# Minibinder variants against a Comamonas phage tail assembly chaperone

Target, the phage tail assembly chaperone from Comamonas: MALKLVFSNTVGIRIKGSINDPAGKPQAFDFGLTCKRLTQAEVGDVMREQDRPAIDFLEEVVQGWSDVKGEDGQPVAFSLEGLRTMCSIPGMALLATRAYLAEVGAKEKN

Starting minibinder: PSPEERAALEAKERRLLSEMEHAQENYAYAEGQLAEIRRKRREGDTPHLQDYDAQLLVYLEIFENLYANFAEELAETRRRLAQ

This is the structural model for those sequences.
Amino acid sequence: MALKLVFSNTVGIRIKGSINDPAGKPQAFDFGLTCKRLTQAEVGDVMREQDRPAIDFLEEVVQGWSDVKGEDGQPVAFSLEGLRTMCSIPGMALLATRAYLAEVGAKEKN
Amino acid sequence: PSPEERAALEAKERRLLSEMEHAQENYAYAEGQLAEIRRKRREGDTPHLQDYDAQLLVYLEIFENLYANFAEELAETRRRLAQ
């Protein structure tokens, strides 16, 4: 069996950073996304589906998440509505897209 | 390398060449899109394109880095094959 044919077609990535709350205090986040693993040819096909916002790309590849909590501190089940809400945070969609593309390329620089 | 290792290295070489080719094509597409968006922004008031500009810059950085990583891995793979 060729190794590529038996690879899981999913990949897990960690999204880490901080965002300031309304008082200007940084609030750290660290959560996981479970995504389809695309080849560079497939990434190209999705990217060429026009001038799509980063959230549209993420909706294509993200299948689940972990360690995502609501404002009450309780776990939030994955949903596409929830993904769009998460990506309404400034910079979040680009951060996630960067993490995804770096991971599916086999090697992360620095 | 054993016959099994040599076969795996040859398959890896083919995969890396394909990934490098497509990463380069993706870079070229994003570069062209960025140039087009920046031309449109110079010609008019199009602040809604600023988010797309930022997205394309991320793509260019990532594809360039991926190509470099694949090329390094390809060079190592070929060195082991030539052994």
């Amino acid at each position: 069996m060729a190794l590529k044919l038996v690879f899981s077609n999913t990949v897990g990535i960690r999204i880490k950073g901080s965002i300031n709350d309304p008082a200007g205090k940084p609030q750290a986040f660290d959560f996981g996304l479970t995504c389809k693993r695309l080849t560079q040819a497939e990434v190209g096909d999705v990217m060429r589906e026009q001038d799509r916002p980063a959230i549209d790309f993420l909706e294509e590849v993200v299948q689940g998440w972990s360690d995502v909590k609501g404002e009450d501190g309780q776990p939030v089940a994955f949903s596409l509505e929830g993904l769009r809400t998460m990506c309404s945070i400034p910079g979040m969609a680009l951060l996630a897209t960067r993490a995804y593309l770096a991971e599916v390329g086999a090697k992360e620089k620095n | 390398p054993s016959p099994e290792e040599r076969a795996a290295l040859e398959a890896k070489e083919r995969r890396l060449l394909s990934e490098m080719e497509h990463a380069q094509e993706n870079y070229a597409y994003a570069e062209g899109q960025l140039a087009e968006i920046r031309r449109k922004r110079r010609e008019g008031d199009t602040p809604h394109l600023q988010d797309y500009d930022a997205q394309l810059l991320v793509y260019l950085e990532i594809f360039e880095n991926l190509y470099a990583n694949f090329a390094e891995e390809l060079a190592e793979t070929r060195r082991r094959l030539a052994q």

Binding was never measured, and all structures and outcomes described here are computed predictions.

## Step 1: Position 59

Mutating binder tyrosine 59 to leucine was predicted to destabilize the complex. The tyrosine had rested against target Met47 and Leu101, whereas the leucine variant could not be placed reliably on the target. Leucine may be too short to replace the ring. The starting design remained the current lead.

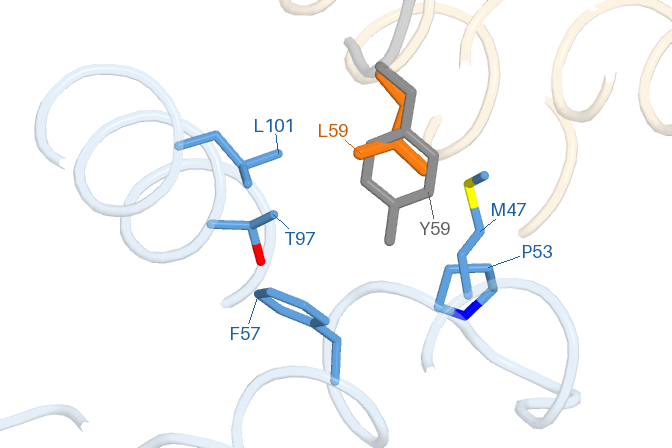
Binder tyrosine 59 (gray) to leucine (orange), with target residues including Met47, Thr97 and Leu101 in blue. Only one of the repeated predictions is pictured each time, with dashes for its possible hydrogen bonds; some don't hold up in repeat predictions, and the text doesn't count them.

## Step 2: Position 73

Predicted affinity rose when binder glutamate 73 was changed to aspartate. Glutamate had made no lasting contact, but aspartate lay against target Lys107. The shorter side chain may hold its negative charge more steadily near the lysine. This variant became the current lead.

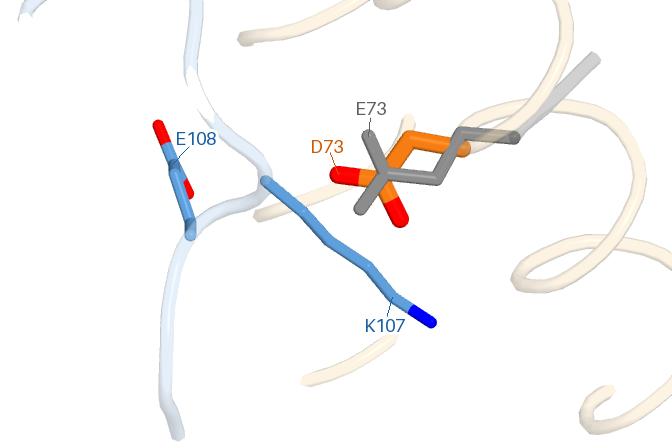
Binder glutamate 73 to aspartate, with target Lys107 and Glu108.

## Step 3: Position 63

Changing binder phenylalanine 63 to tyrosine was predicted to be tolerated. The ring stayed on target Met47 but left Val43, and the binder shifted. Its Glu19 lost target Thr39 and Gln40, while its Gln33 and Tyr52 reached target Gln50. Gains and losses may have cancelled, and the mutation was not kept.

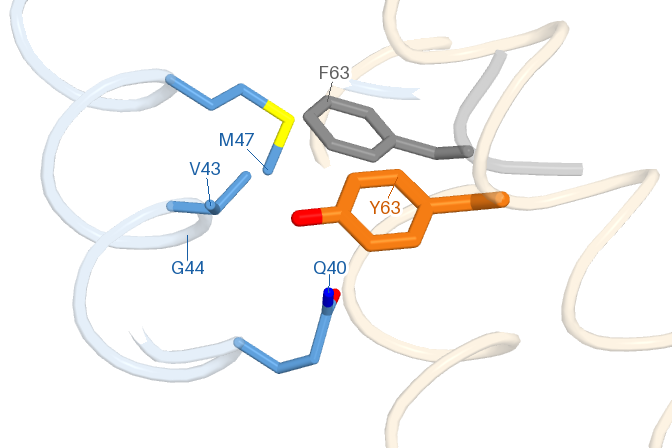
Binder phenylalanine 63 to tyrosine, beside target Val43 and Met47.

## Step 4: Position 29

The calculation disfavored binder tyrosine 29 to glutamine. Glutamine still touched target Met47 and Arg48, adding hydrogen bonds to Arg48 and the Gly44 backbone. However, binder Glu25 and Asn26 lost their bonds to that arginine, suggesting that the ring helps position it. The current lead kept its tyrosine.

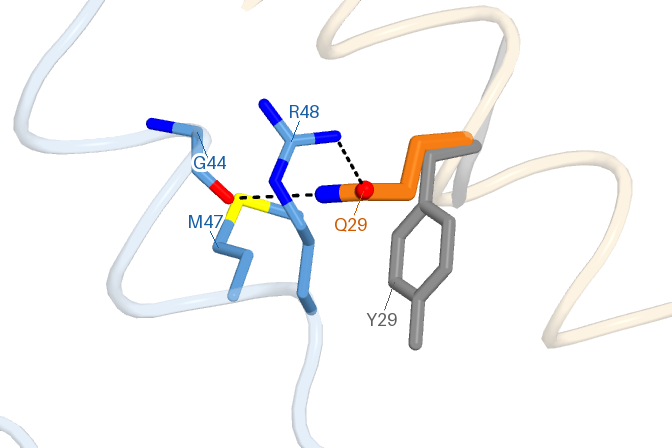
Binder tyrosine 29 to glutamine, with target Gly44, Met47 and Arg48.

## Step 5: Position 25

Shortening binder glutamate 25 to aspartate had a negative predicted effect and was not carried forward. The backbone hydrogen bond to target Arg48 survived, but hydrogen bonding from binder Glu19 and Asn26 to target Gln40 was reduced. Aspartate suits helices less well and may have disturbed these neighbors.

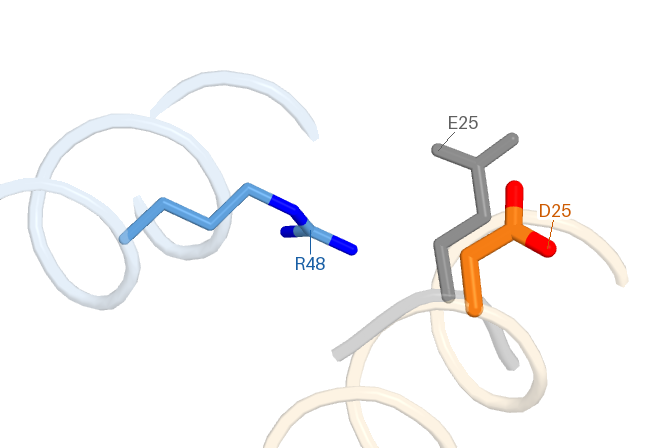
Binder glutamate 25 to aspartate, near target Arg48.

## Step 6: Position 59

Predicted affinity held steady with binder tyrosine 59 changed to phenylalanine. The ring retained its contacts with target Met47, Thr97 and Leu101 and also met Pro53. Taken with the leucine result, this suggests that the ring matters more than the hydroxyl. The current lead was unchanged.

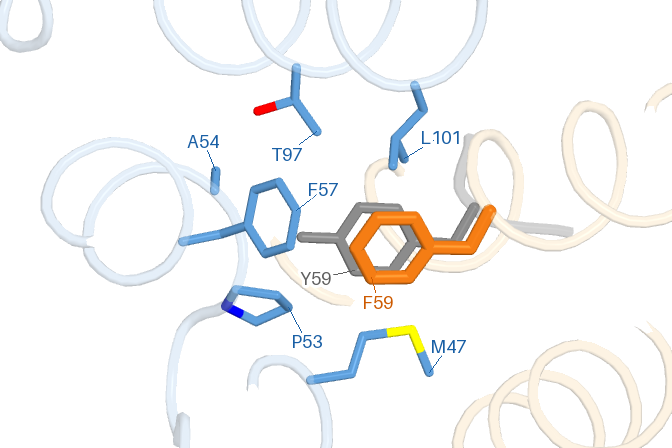
Binder tyrosine 59 to phenylalanine, among target Met47, Pro53, Thr97 and Leu101.

## Step 7: Position 29

Mutating binder tyrosine 29 to arginine was predicted to be damaging, so the current lead stood. The new side chain touched target Gly44 and Met47 but put a positive charge near Arg48, probably repelling it. As with glutamine, binder Glu25 and Asn26 lost their hydrogen bonds to target Arg48.

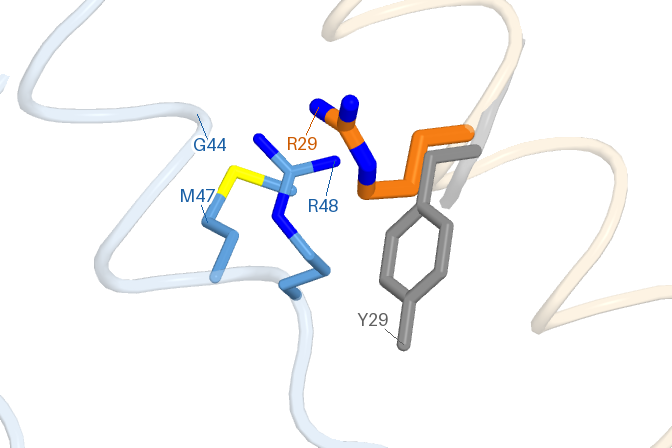
Binder tyrosine 29 to arginine, with target Gly44, Met47 and Arg48.

## Step 8: Position 26

Predicted affinity fell sharply on changing binder asparagine 26 to glutamate, and the mutation was dropped. Asparagine had hydrogen-bonded to target Gln40 and Arg48 while touching Met47. With glutamate, no dependable binding arrangement emerged. Its longer, charged side chain cannot donate hydrogen bonds, which may make it a poor substitute here.

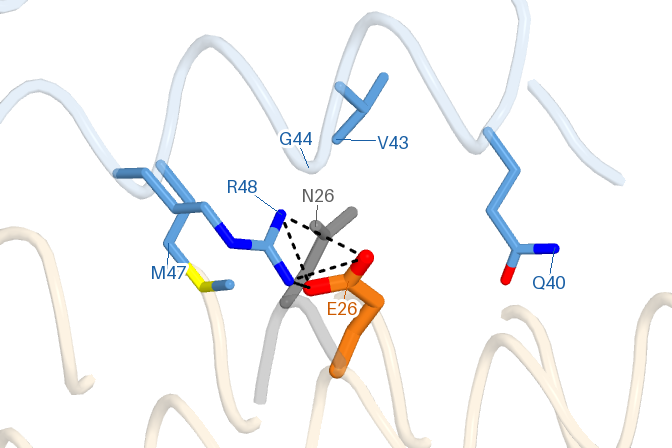
Binder asparagine 26 to glutamate, with target Gln40, Met47 and Arg48.

## Step 9: Position 66

Trimming binder leucine 66 to alanine was predicted to stabilize the complex greatly. Both residues touched target Gly105. Elsewhere, binder Ala23, Val58 and Ile62 gained contact with target Gln40, Leu94 and Ala102 respectively, although some other contacts lapsed. A small side chain probably lets the helix settle better against this glycine. The variant, which also carried Asp73, became the current lead.

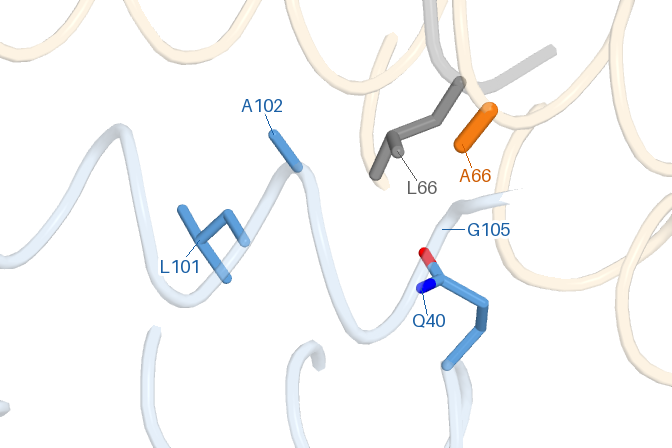
Binder leucine 66 to alanine, facing target Leu101, Ala102 and Gly105.

## Step 10: Position 54

The predicted effect of binder alanine 54 to lysine was neutral. Alanine had only grazed target Leu94, while lysine lay against it, and binder Ile62 regained target Arg98. The extra contact apparently added little, and the mutation was not retained.

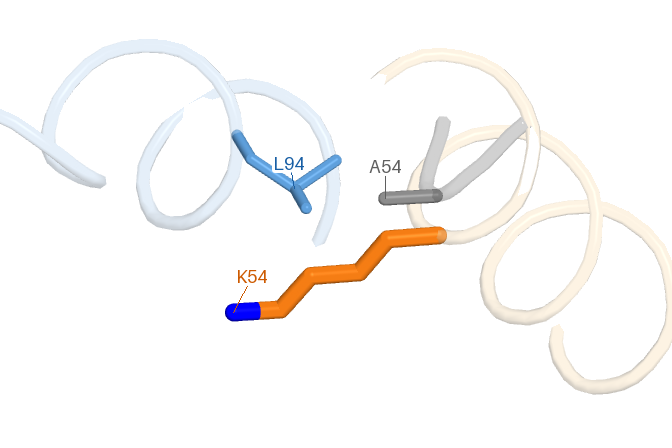
Binder alanine 54 to lysine, beside target Leu94.

## Step 11: Position 80

Switching binder arginine 80 to lysine left predicted affinity about the same. Arginine had brushed target Asn110, and lysine found no consistent partner, as might be expected at the fringe of the interface. The current lead kept its arginine.

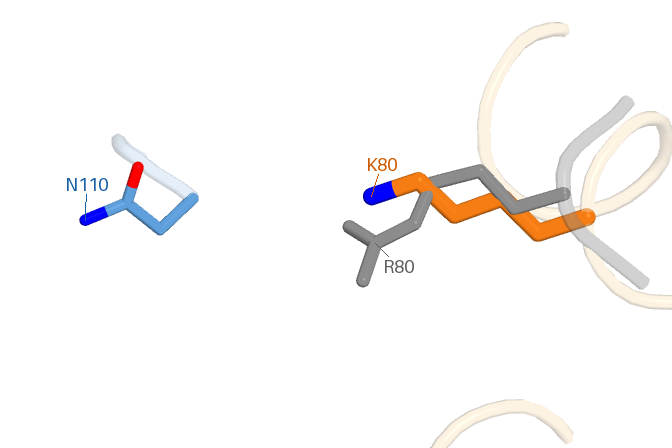
Binder arginine 80 to lysine, with target Asn110.

## Step 12: Position 19

Binder glutamate 19 to leucine was disfavored by the calculation and set aside. Glutamate had touched target Thr39 and Gln40 and hydrogen-bonded to the Gln40 backbone. Leucine met target Glu108 instead, as the binder shifted and its His22 and Ala23 left target Gln40. The polar contact may help keep the first helix in register.

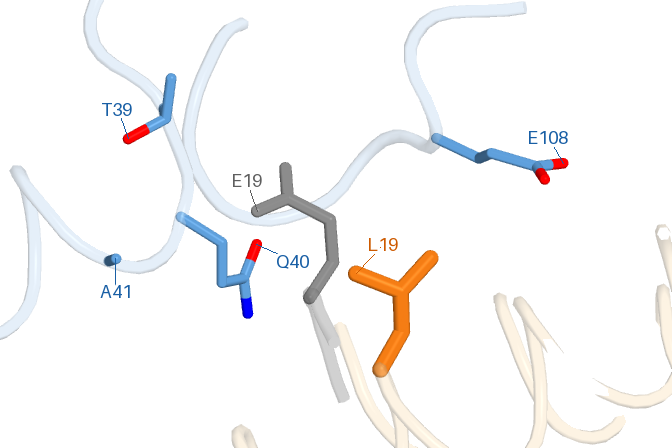
Binder glutamate 19 to leucine, with target Thr39, Gln40 and Glu108.

## Step 13: Position 66

Enlarging binder alanine 66 to histidine was predicted to be severely damaging. Histidine kept the contact with target Gly105 and even added hydrogen bonds to Gln40 and the Leu101 backbone, while binder Glu19 lost target Thr39. As with leucine, bulk seems costly here, evidently more than new bonds can repay. Alanine stayed in the current lead.

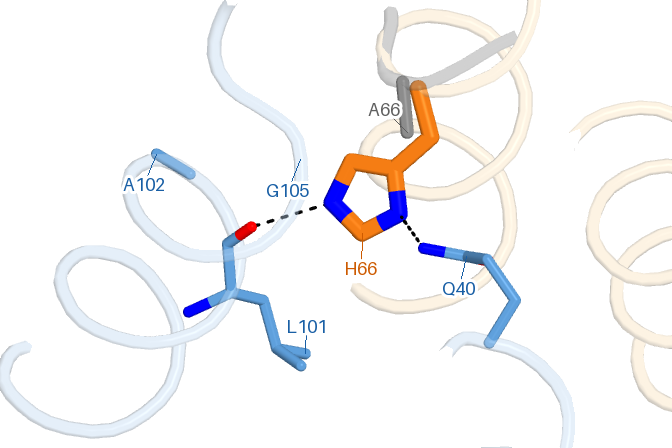
Binder alanine 66 to histidine, facing target Gln40, Leu101 and Gly105.

## Step 14: Position 25

Predicted affinity fell with binder glutamate 25 mutated to tryptophan, which was not kept. The backbone hydrogen bond to target Arg48 gave way to a glancing contact. Aspartate had kept that bond and also fared worse, so the bond alone does not explain the preference for glutamate.

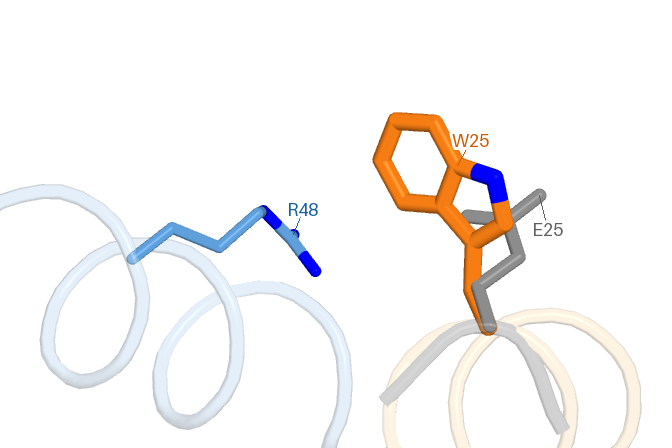
Binder glutamate 25 to tryptophan, near target Arg48.

## Step 15: Position 29

Binder tyrosine 29 to phenylalanine was predicted to be tolerated, though it did not replace the current lead. Both rings lay against target Met47 and Arg48. Given the glutamine and arginine results, an aromatic face appears to be the useful feature, and the hydroxyl seems dispensable.

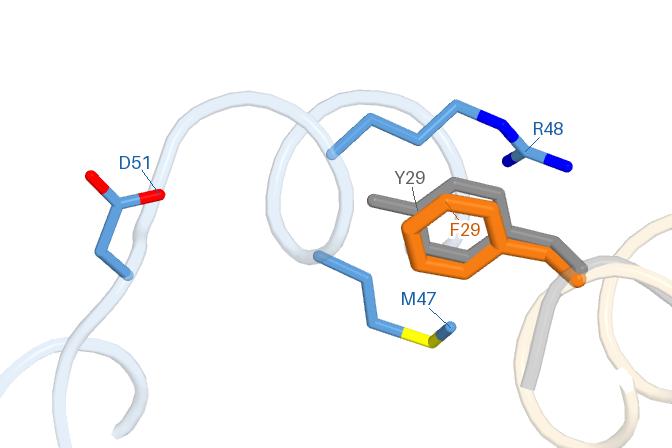
Binder tyrosine 29 to phenylalanine, with target Met47, Arg48 and Asp51.

## Step 16: Position 62

Reducing binder isoleucine 62 to glycine was predicted to be advantageous. Isoleucine had sat against target Leu101 and Ala102. Glycine only skimmed Leu101, while binder Val58 gained target Thr97. Less bulk may ease the fit nearby, but glycine usually weakens helices, and the contacts do not fully explain the gain. This variant became the current lead, retaining Ala66 and Asp73.

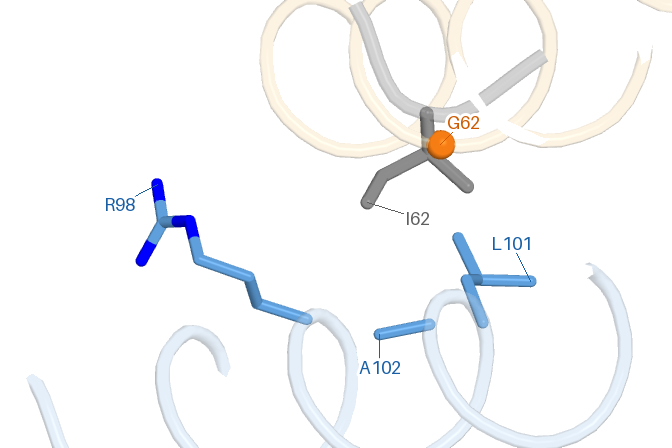
Binder isoleucine 62 to glycine, opposite target Arg98, Leu101 and Ala102.

## Step 17: Position 55

The calculation was indifferent to binder glutamine 55 to phenylalanine. Both residues touched target Pro53 and Ala54. The ring gave up a hydrogen bond to the target's Ala54 backbone but reached its Ala93 and Leu94. Nonpolar contact may have offset the lost bond. The mutation was not adopted.

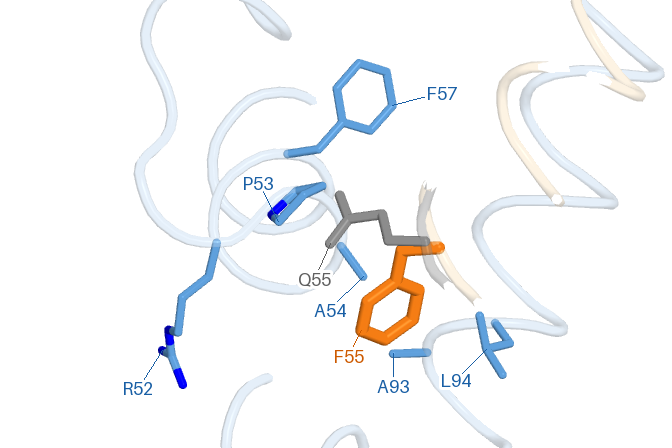
Binder glutamine 55 to phenylalanine, among target Pro53, Ala54, Ala93 and Leu94.

## Step 18: Position 37

Changing binder isoleucine 37 to threonine had no appreciable predicted effect. Neither residue stayed in contact with the target, which probably explains the result. The current lead kept its isoleucine.

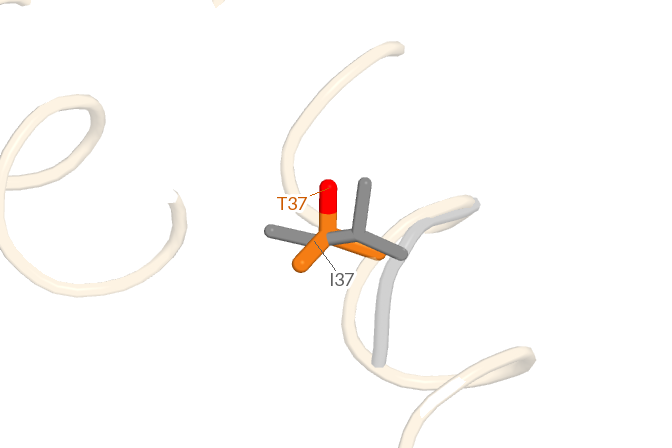
Binder isoleucine 37 to threonine, with no target residue near enough to show.

## Step 19: Position 65

Lengthening binder asparagine 65 to glutamine scarcely moved predicted affinity. Either amide made only marginal contact with target Gly105, so the added reach seemingly offered nothing. The mutation was left out.

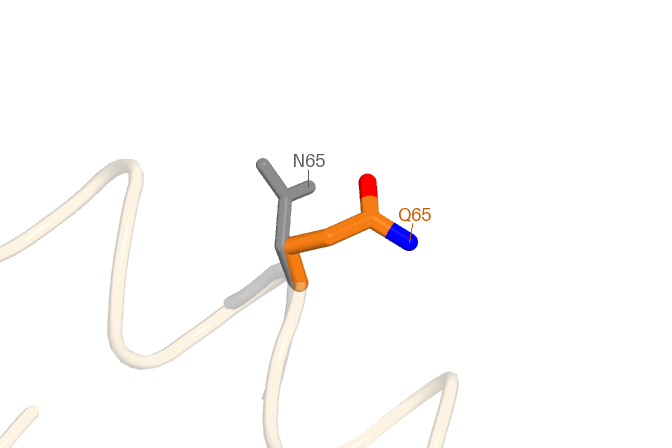
Binder asparagine 65 to glutamine, with no target residue within drawing range.

## The resulting design

The best design combined glutamate 73 to aspartate, leucine 66 to alanine and isoleucine 62 to glycine. The calculation strongly favored it over the start, and its interface was modelled with confidence.

Final sequence: PSPEERAALEAKERRLLSEMEHAQENYAYAEGQLAEIRRKRREGDTPHLQDYDAQLLVYLEGFENAYANFAEDLAETRRRLAQ

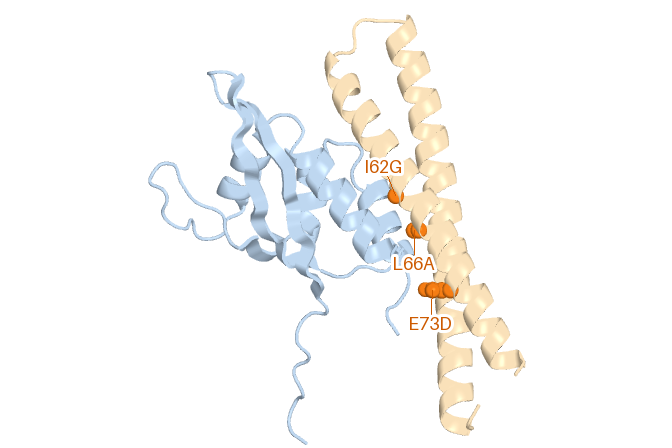
The final complex, with the target in pale blue, the binder in pale orange and side chains that differ from the start as orange spheres.

## What this target wants from a binder

On the binder's first helix, the predictions favor Glu19 and Asn26 for hydrogen bonding to target Gln40, with Asn26 and the Glu25 backbone also engaging target Arg48. They favor aromatic rings at binder positions 29, 59 and 63 around target Met47, where tyrosine and phenylalanine performed alike.

On the second helix, small residues are favored at positions 62 and 66, opposite the target stretch from Leu101 to Gly105. Aspartate is preferred to glutamate at binder position 73, beside target Lys107. Binder Glu61 and Glu72 formed modelled salt bridges with target Arg98 and Lys107 respectively, although neither was varied.

The predictions argue against bulk at binder position 66, loss of the ring at 29 or 59, and positive charge beside target Arg48. They also disfavor leucine at binder position 19, aspartate or tryptophan at 25, and especially glutamate at 26. Overall, they favor side chains sized to the target surface over those that simply add contacts.